# Shaping a minibinder for a MaoC-like domain

The surface this binder covers has two parts: the exposed edge of a β-strand and, beside it, a helical face with several hydrophobic side chains. It belongs to a MaoC-like domain-containing protein from a Rhodospirillaceae bacterium. The 73-residue minibinder pairs its fifth strand with that edge, passes through a connecting loop, and lays its helix across the neighboring face.

Target sequence: MAILTADTPVGFELPPIARRFDVSMFAAGGMKTIHNDDEAARAEGLEGAVAVGPQVASLIFRLMSMCFGEGWIVGGRNAITFRRPVGVNDYCIARGVVRTKEPEGDGKLRLECEVWVETEKGEKAIVGTCSGLVDA

Starting binder: MKIKDYDGFRIILEEKDEGKYNATIYDLKNDDSVEMKISAHKDNTVEMEQKASSKINSIIVILLISLILLLIL

In silico complex, binder last:
């Protein structure tokens, strides 16, 4: 069941989802990479091993699927910016707020959400907008 | 043009211009698909638009969308 409907008000805060991206998610068959080895990451100028950006972004896409259901797959849109890396084992929270509601034709409304992923350090690793369809 | 198969799904990824992609996720078992237009910008911004002709398993599609971003970025 989709959480968002035509009756959802602008300003509605999406139910957040959270995940820790542990090092086992980035194993590469024993190969040391910037995603599974601190020394490899430091050789590239990072503070330590970092999560794969598109996998962190999947938390936002999962939030959108929960909120819009079928309306995310059928007509979802996103515009997101990867602002900073997320350390391996950092705790991440995907959040969002409904900002606009517009008719899109064919009995649909498009709800646009501001979305972001914040880390346990209080920084926004990913920011942007997502939208999906609901029945009018 | 890249083609990747994942257990009954096929991803077709085609770069149309620098940073502009068309992608299709085919569910080969159910004859369903999701089409996507993707713009990847030099400022680490990605824009994506999804269009589907029928219902498809959203959990698997979410994972495949993330895989498409990995292939691009």
């Amino acid at each position: 069941m989709a959480i968002l409907t035509a009756d959802t008000p602008v300003g509605f805060e999406l139910p957040p989802i959270a995940r820790r991206f542990d090092v086992s998610m980035f194993a590469a068959g024993g190969m040391k990479t910037i995603h599974n080895d601190d020394e490899a990451a430091r050789a590239e100028g990072l503070e330590g091993a970092v999560a794969v950006g598109p996998q962190v972004a999947s938390l936002i896409f999962r939030l959108m699927s929960m909120c819009f259901g079928e309306g995310w797959i059928v007509g979802g849109r996103n515009a997101i910016t990867f602002r900073r890396p997320v350390g391996v084992n950092d705790y991440c929270i995907a959040r969002g707020v409904v900002r606009t509601k517009e008719p899109e034709g064919d009995g649909k409304l498009r709800l646009e959400c501001e979305v972001w992923v914040e880390t346990e350090k209080g920084e926004k690793a990913i920011v942007g907008t997502c939208s999906g369809l609901v029945d009018a | 043009m890249k083609i990747k198969d994942y257990d009954g799904f096929r991803i077709i990824l085609e770069e149309k211009d620098e940073g502009k992609y068309n992608a299709t996720i085919y569910d080969l078992k159910n004859d369903d698909s999701v089409e996507m237009k993707i713009s990847a910008h030099k400022d680490n911004t990605v824009e994506m638009e999804q269009k589907a002709s029928s219902k498809i398993n959203s959990i698997i599609v979410i994972l495949l969308i993330s895989l498409i971003l990995l292939l691009i970025l």

All structures and binding effects here are model predictions, so experiments might show something different. Every substitution is in the binder, and each mutant is compared with the parent, the best design up to that point.

## L70A

What happens when L70, late in the helix, shrinks to alanine? Predicted binding is about the same. Both side chains touch the target's P54, suggesting that leucine's extra bulk adds little here. The starting design remains the parent.

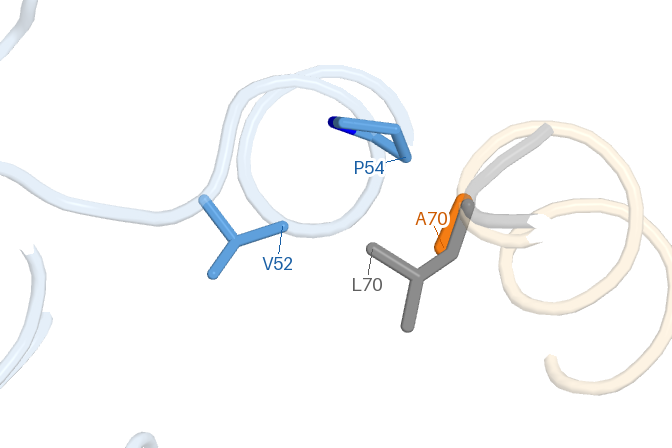
L70A beside target V52 and P54, with the old side chain in gray, the new one in orange and target residues in blue. These views use one predicted model apiece and draw its polar contacts as dashes; a bond that most other predictions lack is treated as absent in the text.

## T45L

How does leucine fare in place of T45 on the pairing strand? The mutant comes out far behind in the prediction. Threonine hydrogen-bonds to the target's T81, whereas the leucine mutant cannot be placed reliably on the target. Losing both the hydroxyl and a β-branched shape that suits strands may be the cause. T45 stays.

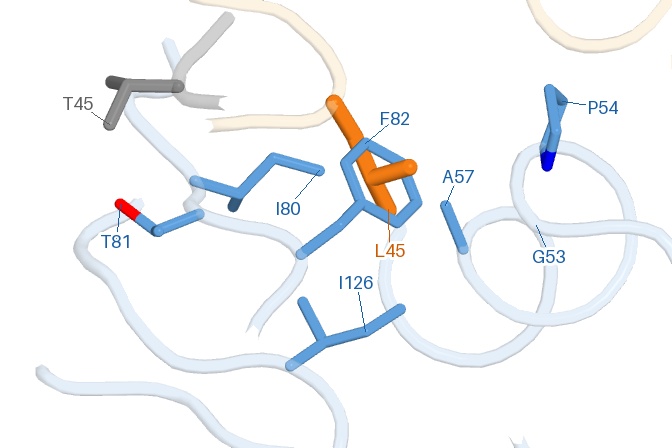
T45L overlaid on the parent's pose, near target I80, T81 and F82.

## N44Q, M48P and K55R

What follows from combining N44Q and M48P in the strand with K55R in the loop? The predicted effect is strongly negative, and the set is dropped. In the parent, N44 and M48 make backbone hydrogen bonds with target F82 and N78, respectively, while K55 rests against target E70. The mutant has no dependable docked structure. Proline lacks the amide hydrogen used in strand pairing, making it a plausible culprit, but its effect is not isolated.

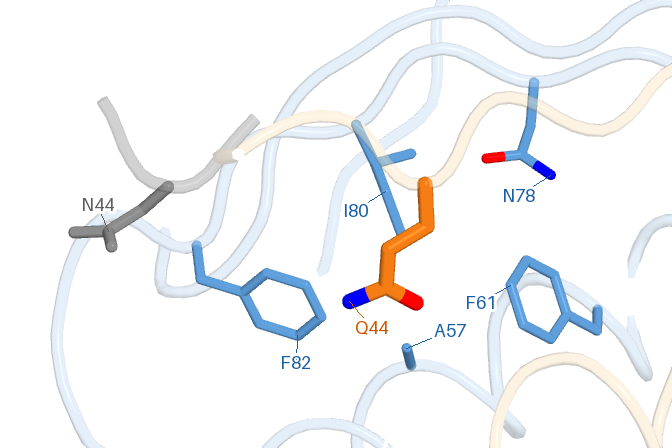
N44Q overlaid on the parent's pose, with target N78, I80 and F82 among the residues drawn.

## K55Y

What does tyrosine do at loop position 55? K55Y is predicted to impair binding severely and is not kept. The parent's lysine lies against the target's E70, and with tyrosine the binder's placement becomes uncertain. A flexible, positive side chain may suit this acidic neighbor better than a neutral ring does.

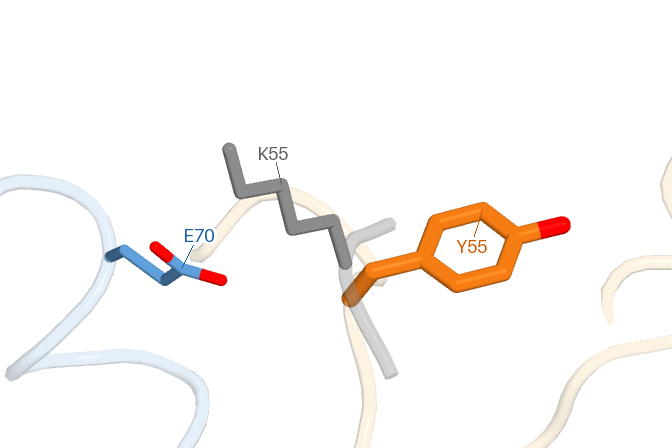
K55Y and target E70, shown in the parent's pose.

## E47K, E49Q and S58G

How do the strand substitutions E47K and E49Q combine with S58G in the helix? They are predicted to destabilize the complex greatly, so the parent stands. Its E47 touches target A79 and its E49 touches target R77, while S58 has no consistent partner. No convincing arrangement emerges for the mutant. Removing negative charge near an arginine could hurt, as could loosening the helix with glycine, but the causes cannot be separated.

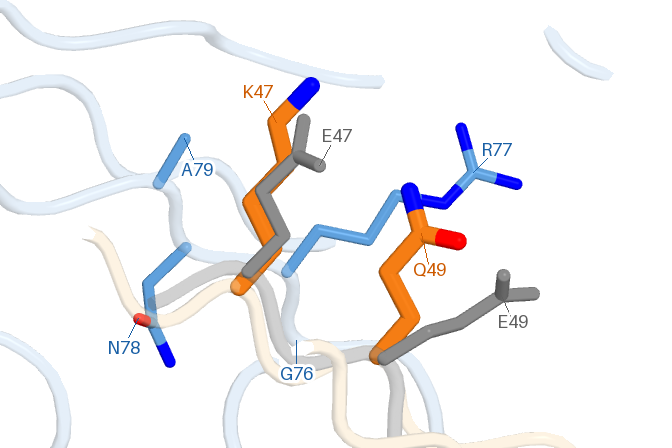
E49Q and E47K in the parent's pose, opposite target G76, R77, N78 and A79.

## S66E

What happens when S66 in the helix becomes glutamate? The substitution is predicted to improve binding, and this mutant becomes the parent. Serine only grazes target P54, S58 and F61. Glutamate settles against target P54 and Q55 and hydrogen-bonds to target Q55 and S58, so its length probably brings polar partners within reach.

Elsewhere, the binder's M48 gains contact with target F61 and W72 and a further hydrogen bond from its backbone to target N78. The binder's I62 loses touch with target S65.

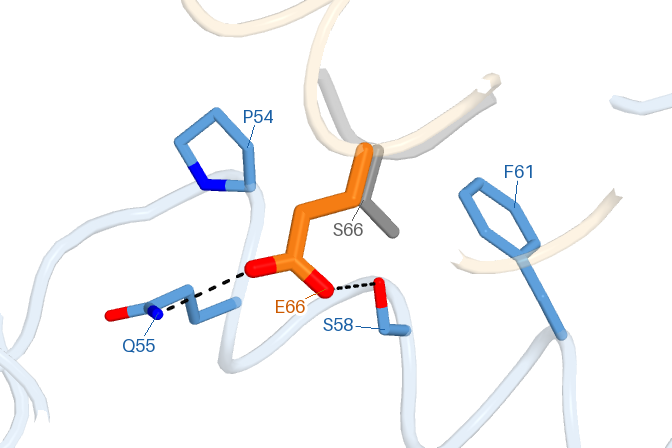
S66E with target P54, Q55, S58 and F61.

## Q50L, N57D and I59P

What is the effect of Q50L in the strand, N57D in the loop and I59P in the helix? The prediction is essentially level, and none is carried forward. L50 gives up glutamine's hydrogen bonds to target N78 and the backbone of target W72. It keeps the backbone pairing with target G76 and lies against target W72 and I73, which may compensate. Binder positions 57 and 59 have no lasting target contact before or after, and proline may be tolerated because it sits in the helix's first turn.

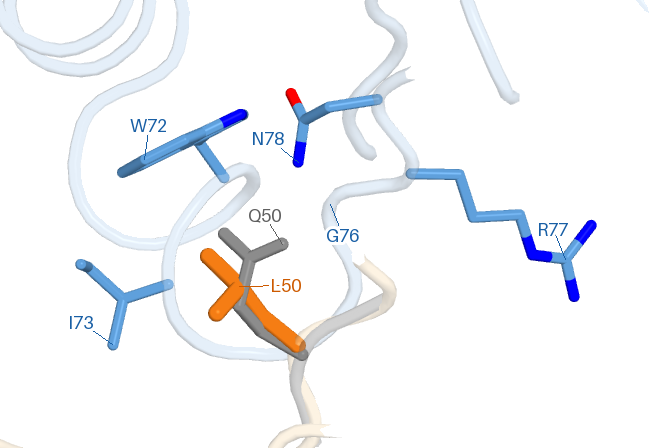
Q50L among target W72, I73, G76, R77 and N78.

## A52L, I62F and L69P

How does the binder respond to A52L in the loop with I62F and L69P in the helix? The combination is predicted to diminish binding sharply and is discarded. In the parent, A52 pairs its backbone with target V74, I62 meets target F61 and R62, and L69 covers target P54 and F61. The mutant finds no well-defined position. Proline could disrupt the helix, or the larger side chains could crowd the interface.

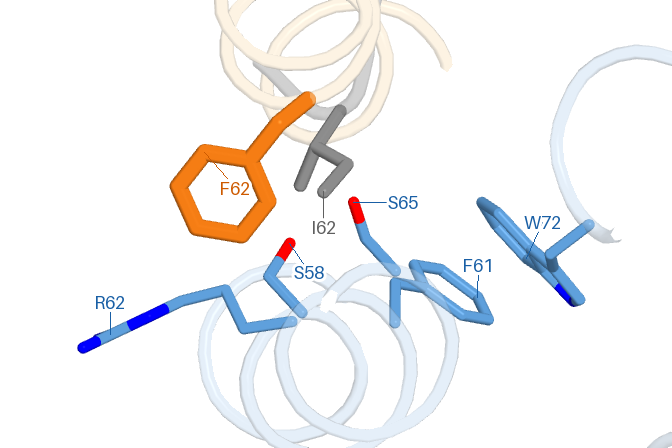
I62F overlaid on the parent's pose, near target S58, F61, R62, S65 and W72.

## V34R, V46I and M48F

What comes of V34R in the fourth strand together with V46I and M48F in the fifth? This mutant comes out behind in the prediction and is set aside. Where V34 only brushes target I73, R34 hydrogen-bonds to its backbone. I46 and F48 keep their strand pairing and add contact with target F82 and N78, respectively.

However, the binder's Q50 loses its packing against target G76 and its hydrogen bond to target N78, and binder S58 loses a hydrogen bond to target S65. The added bulk may disturb neighbors enough to outweigh the gains.

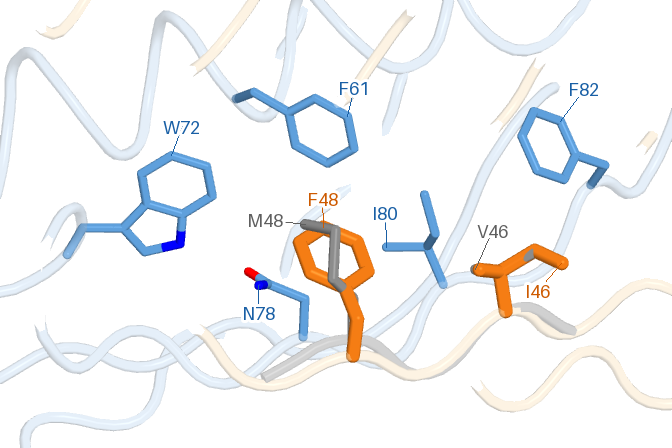
M48F and V46I with target F61, W72, N78, I80 and F82.

## E49K, A52K and I65L

How does a mutant with E49K in the strand, A52K in the loop and I65L in the helix compare? The predicted effect is negative and large, leaving the parent in place. K49 still touches target R77, now bringing like charges together. K52 loses alanine's backbone hydrogen bond with target V74, and L65 keeps target F61 but loses target W72. The binder's M48 also loses both of those aromatic partners. Any of these changes could contribute.

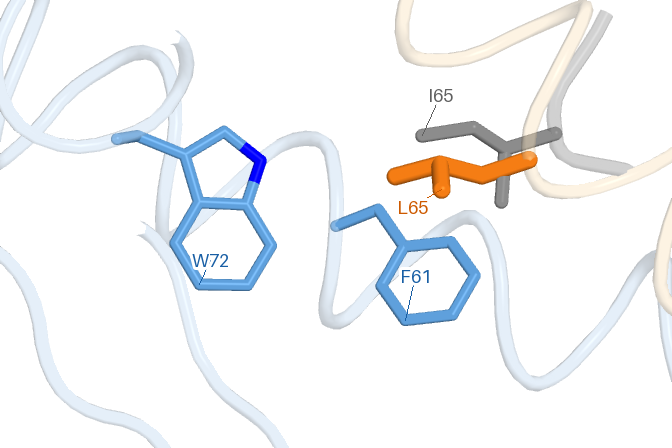
I65L beside target F61 and W72.

## S53K

What if S53 in the loop becomes lysine? S53K is predicted to destabilize the complex severely, so serine stays. It makes only glancing contact with target V74, yet the mutant has no reliable binding geometry. The contacts do not explain this, though the loop's shape may depend on a small residue here.

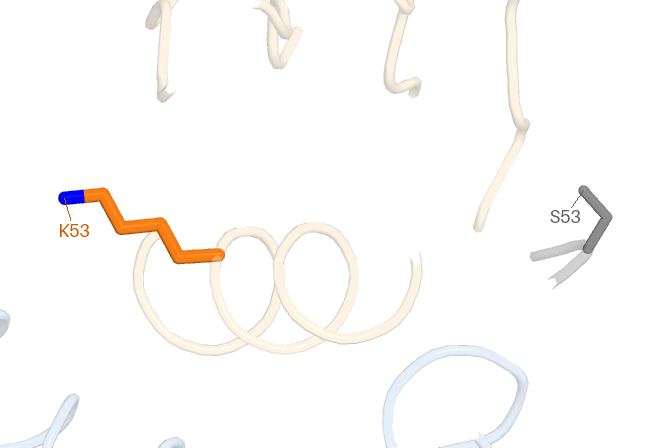
S53K in the parent's pose, with no target residue close enough to draw.

## V46L

How does leucine alone do at strand position 46? V46L leaves predicted binding about where it was, and the parent is unchanged. Leucine preserves the backbone pairing with target I80 and adds packing against it, while binder L70 loses contact with target V52. The gain and loss may offset each other.

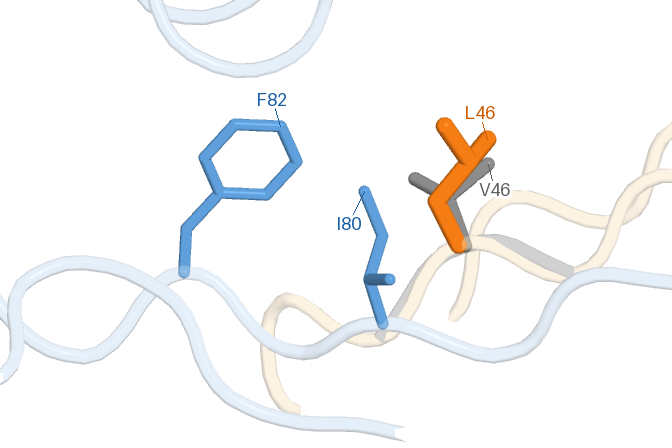
V46L next to target I80 and F82.

## E49D

What does shortening the strand's E49 to aspartate do? The predicted effect is roughly neutral, and the substitution is not adopted here. Either acid lies against the target's R77, so the exact reach of the side chain seems unimportant.

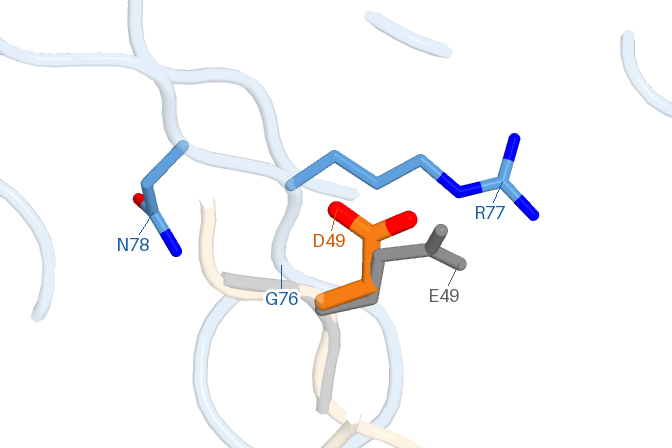
E49D opposite target G76, R77 and N78.

## Q50L

How does the strand substitution Q50L behave by itself? It comes out about even in the prediction, so glutamine remains. Leucine again trades hydrogen bonds with target W72 and N78 for contact with target I73, while still touching target W72 and pairing with target G76. Polar and nonpolar side chains appear to serve similarly here.

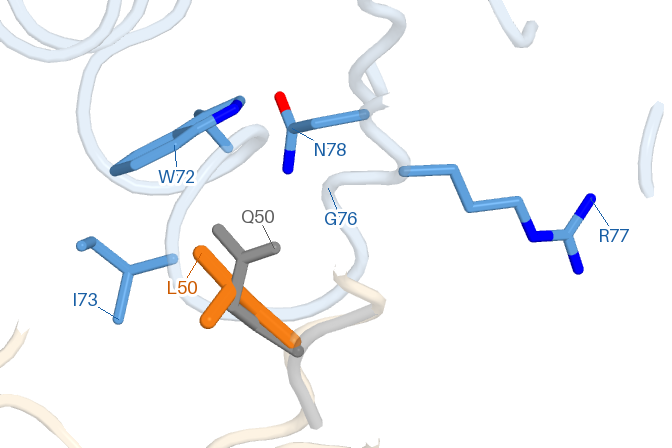
Q50L with target W72, I73, G76, R77 and N78.

## S54I

What happens with isoleucine in place of the loop's S54? The mutant falls far behind in the prediction and is dropped. Serine's faint contacts with target E70 and V74 give way to no persistent contact, and binder M48 loses target W72. A bulky, β-branched residue may reshape the loop and shift the adjoining strand.

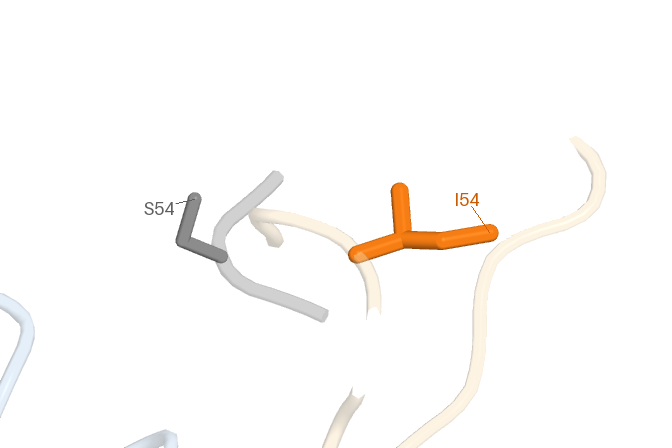
S54I with the parent overlaid on the mutant's pose and no target residue near enough to draw.

## L69S

What is the result of replacing L69 in the helix with serine? L69S is predicted to impair binding greatly, so leucine is retained. It sits snugly against target P54 and F61, which serine hardly reaches. Binder M48 also loses target W72, and both M48 and Q50 lose hydrogen bonds to target N78. New contacts, including a salt bridge from binder E66 to target R62, apparently cannot make up for uncovering the hydrophobic patch.

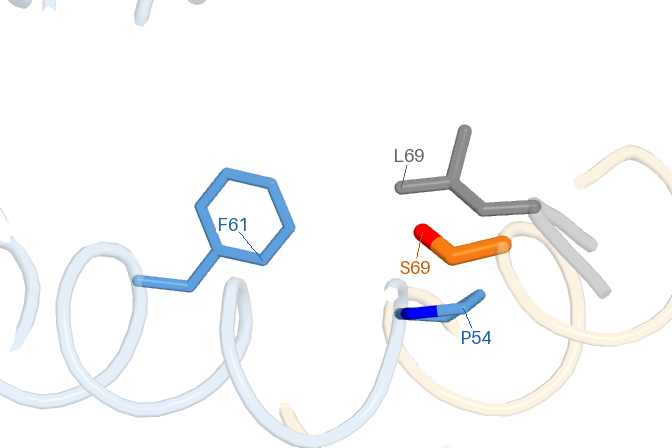
L69S facing target P54 and F61.

## V46L, E49D and I56M

What do V46L and E49D in the strand do alongside I56M in the loop? Together they are predicted to boost binding, and all three pass into the new parent. L46 adds packing against target I80, D49 stays beside target R77, and position 56 has no regular target partner either way. Binder E66 loses its hydrogen bond to target S58, and binder L70 loses target V52.

These contacts do not readily explain the gain. V46L and E49D are each about neutral alone and I56M is never isolated, so the benefit could come from methionine or from the combination.

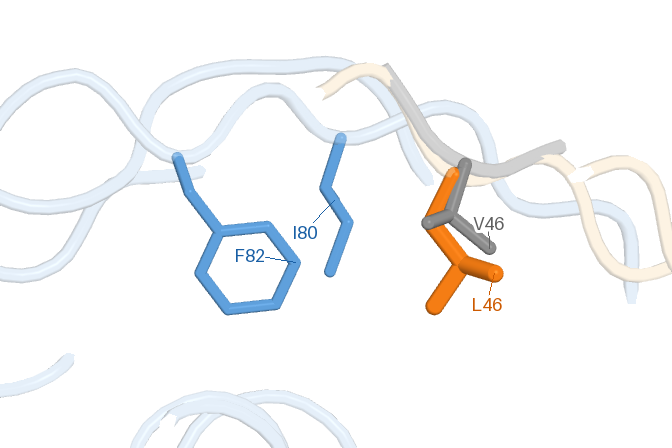
V46L alongside target I80 and F82.

## S39I

What changes when S39 in the fourth strand becomes isoleucine? Predicted binding barely moves, and the parent is kept. Neither residue consistently engages the target, which probably accounts for the tolerance, although binder N44 loses its packing against target F82.

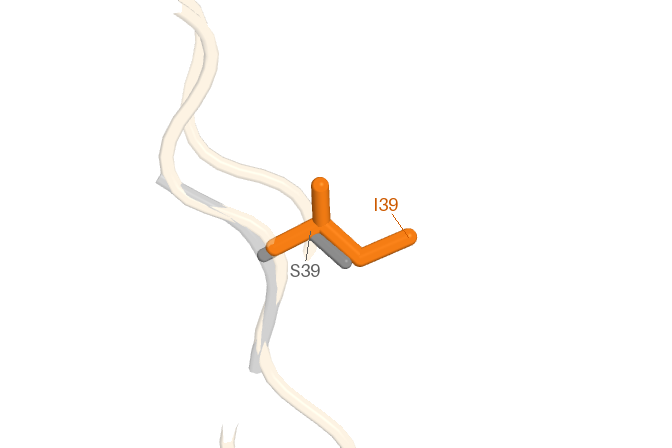
S39I, with no target residue within drawing distance.

## The resulting design

The best design carries V46L, E49D, I56M and S66E. It comes out far ahead of the starting binder in the prediction, and its interface is modelled with confidence.

Final binder: MKIKDYDGFRIILEEKDEGKYNATIYDLKNDDSVEMKISAHKDNTLEMDQKASSKMNSIIVILLIELILLLIL

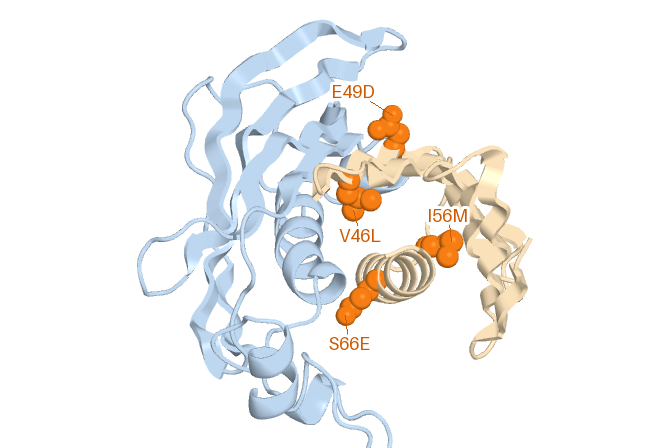
The whole final complex, with the target in pale blue, the binder in pale orange and side chains that differ from the start as orange spheres.

## What this target wants from a binder

The predictions favor an unbroken strand along the target's edge. Binder positions 44, 46, 48 and 50 pair through their backbones with target F82, I80, N78 and G76, and A52 extends the pattern to target V74. The favored side chains are threonine at 45 for target T81, methionine at 48 for target F61 and W72, and either acid at 49 beside target R77. Position 46 accepts valine or leucine, and 50 accepts glutamine or leucine.

On the helix, the models favor hydrophobic residues at 61, 62, 65 and 69 over target I73, F61, W72 and P54, with the clearest evidence for L69. Position 70 can be as small as alanine. Glutamate is preferred to serine at 66, where it rests against target P54 and Q55, although its hydrogen bonds do not persist in the final model.

In the loop, the predictions favor keeping S53, S54 and K55, despite their modest contacts. They argue against bulkier replacements there, leucine at 45 and a small polar residue at 69. Proline at 48 or 69, large residues at 52 and lysine at 47 or 49 also look unfavorable, though that evidence comes only from mutants with several substitutions.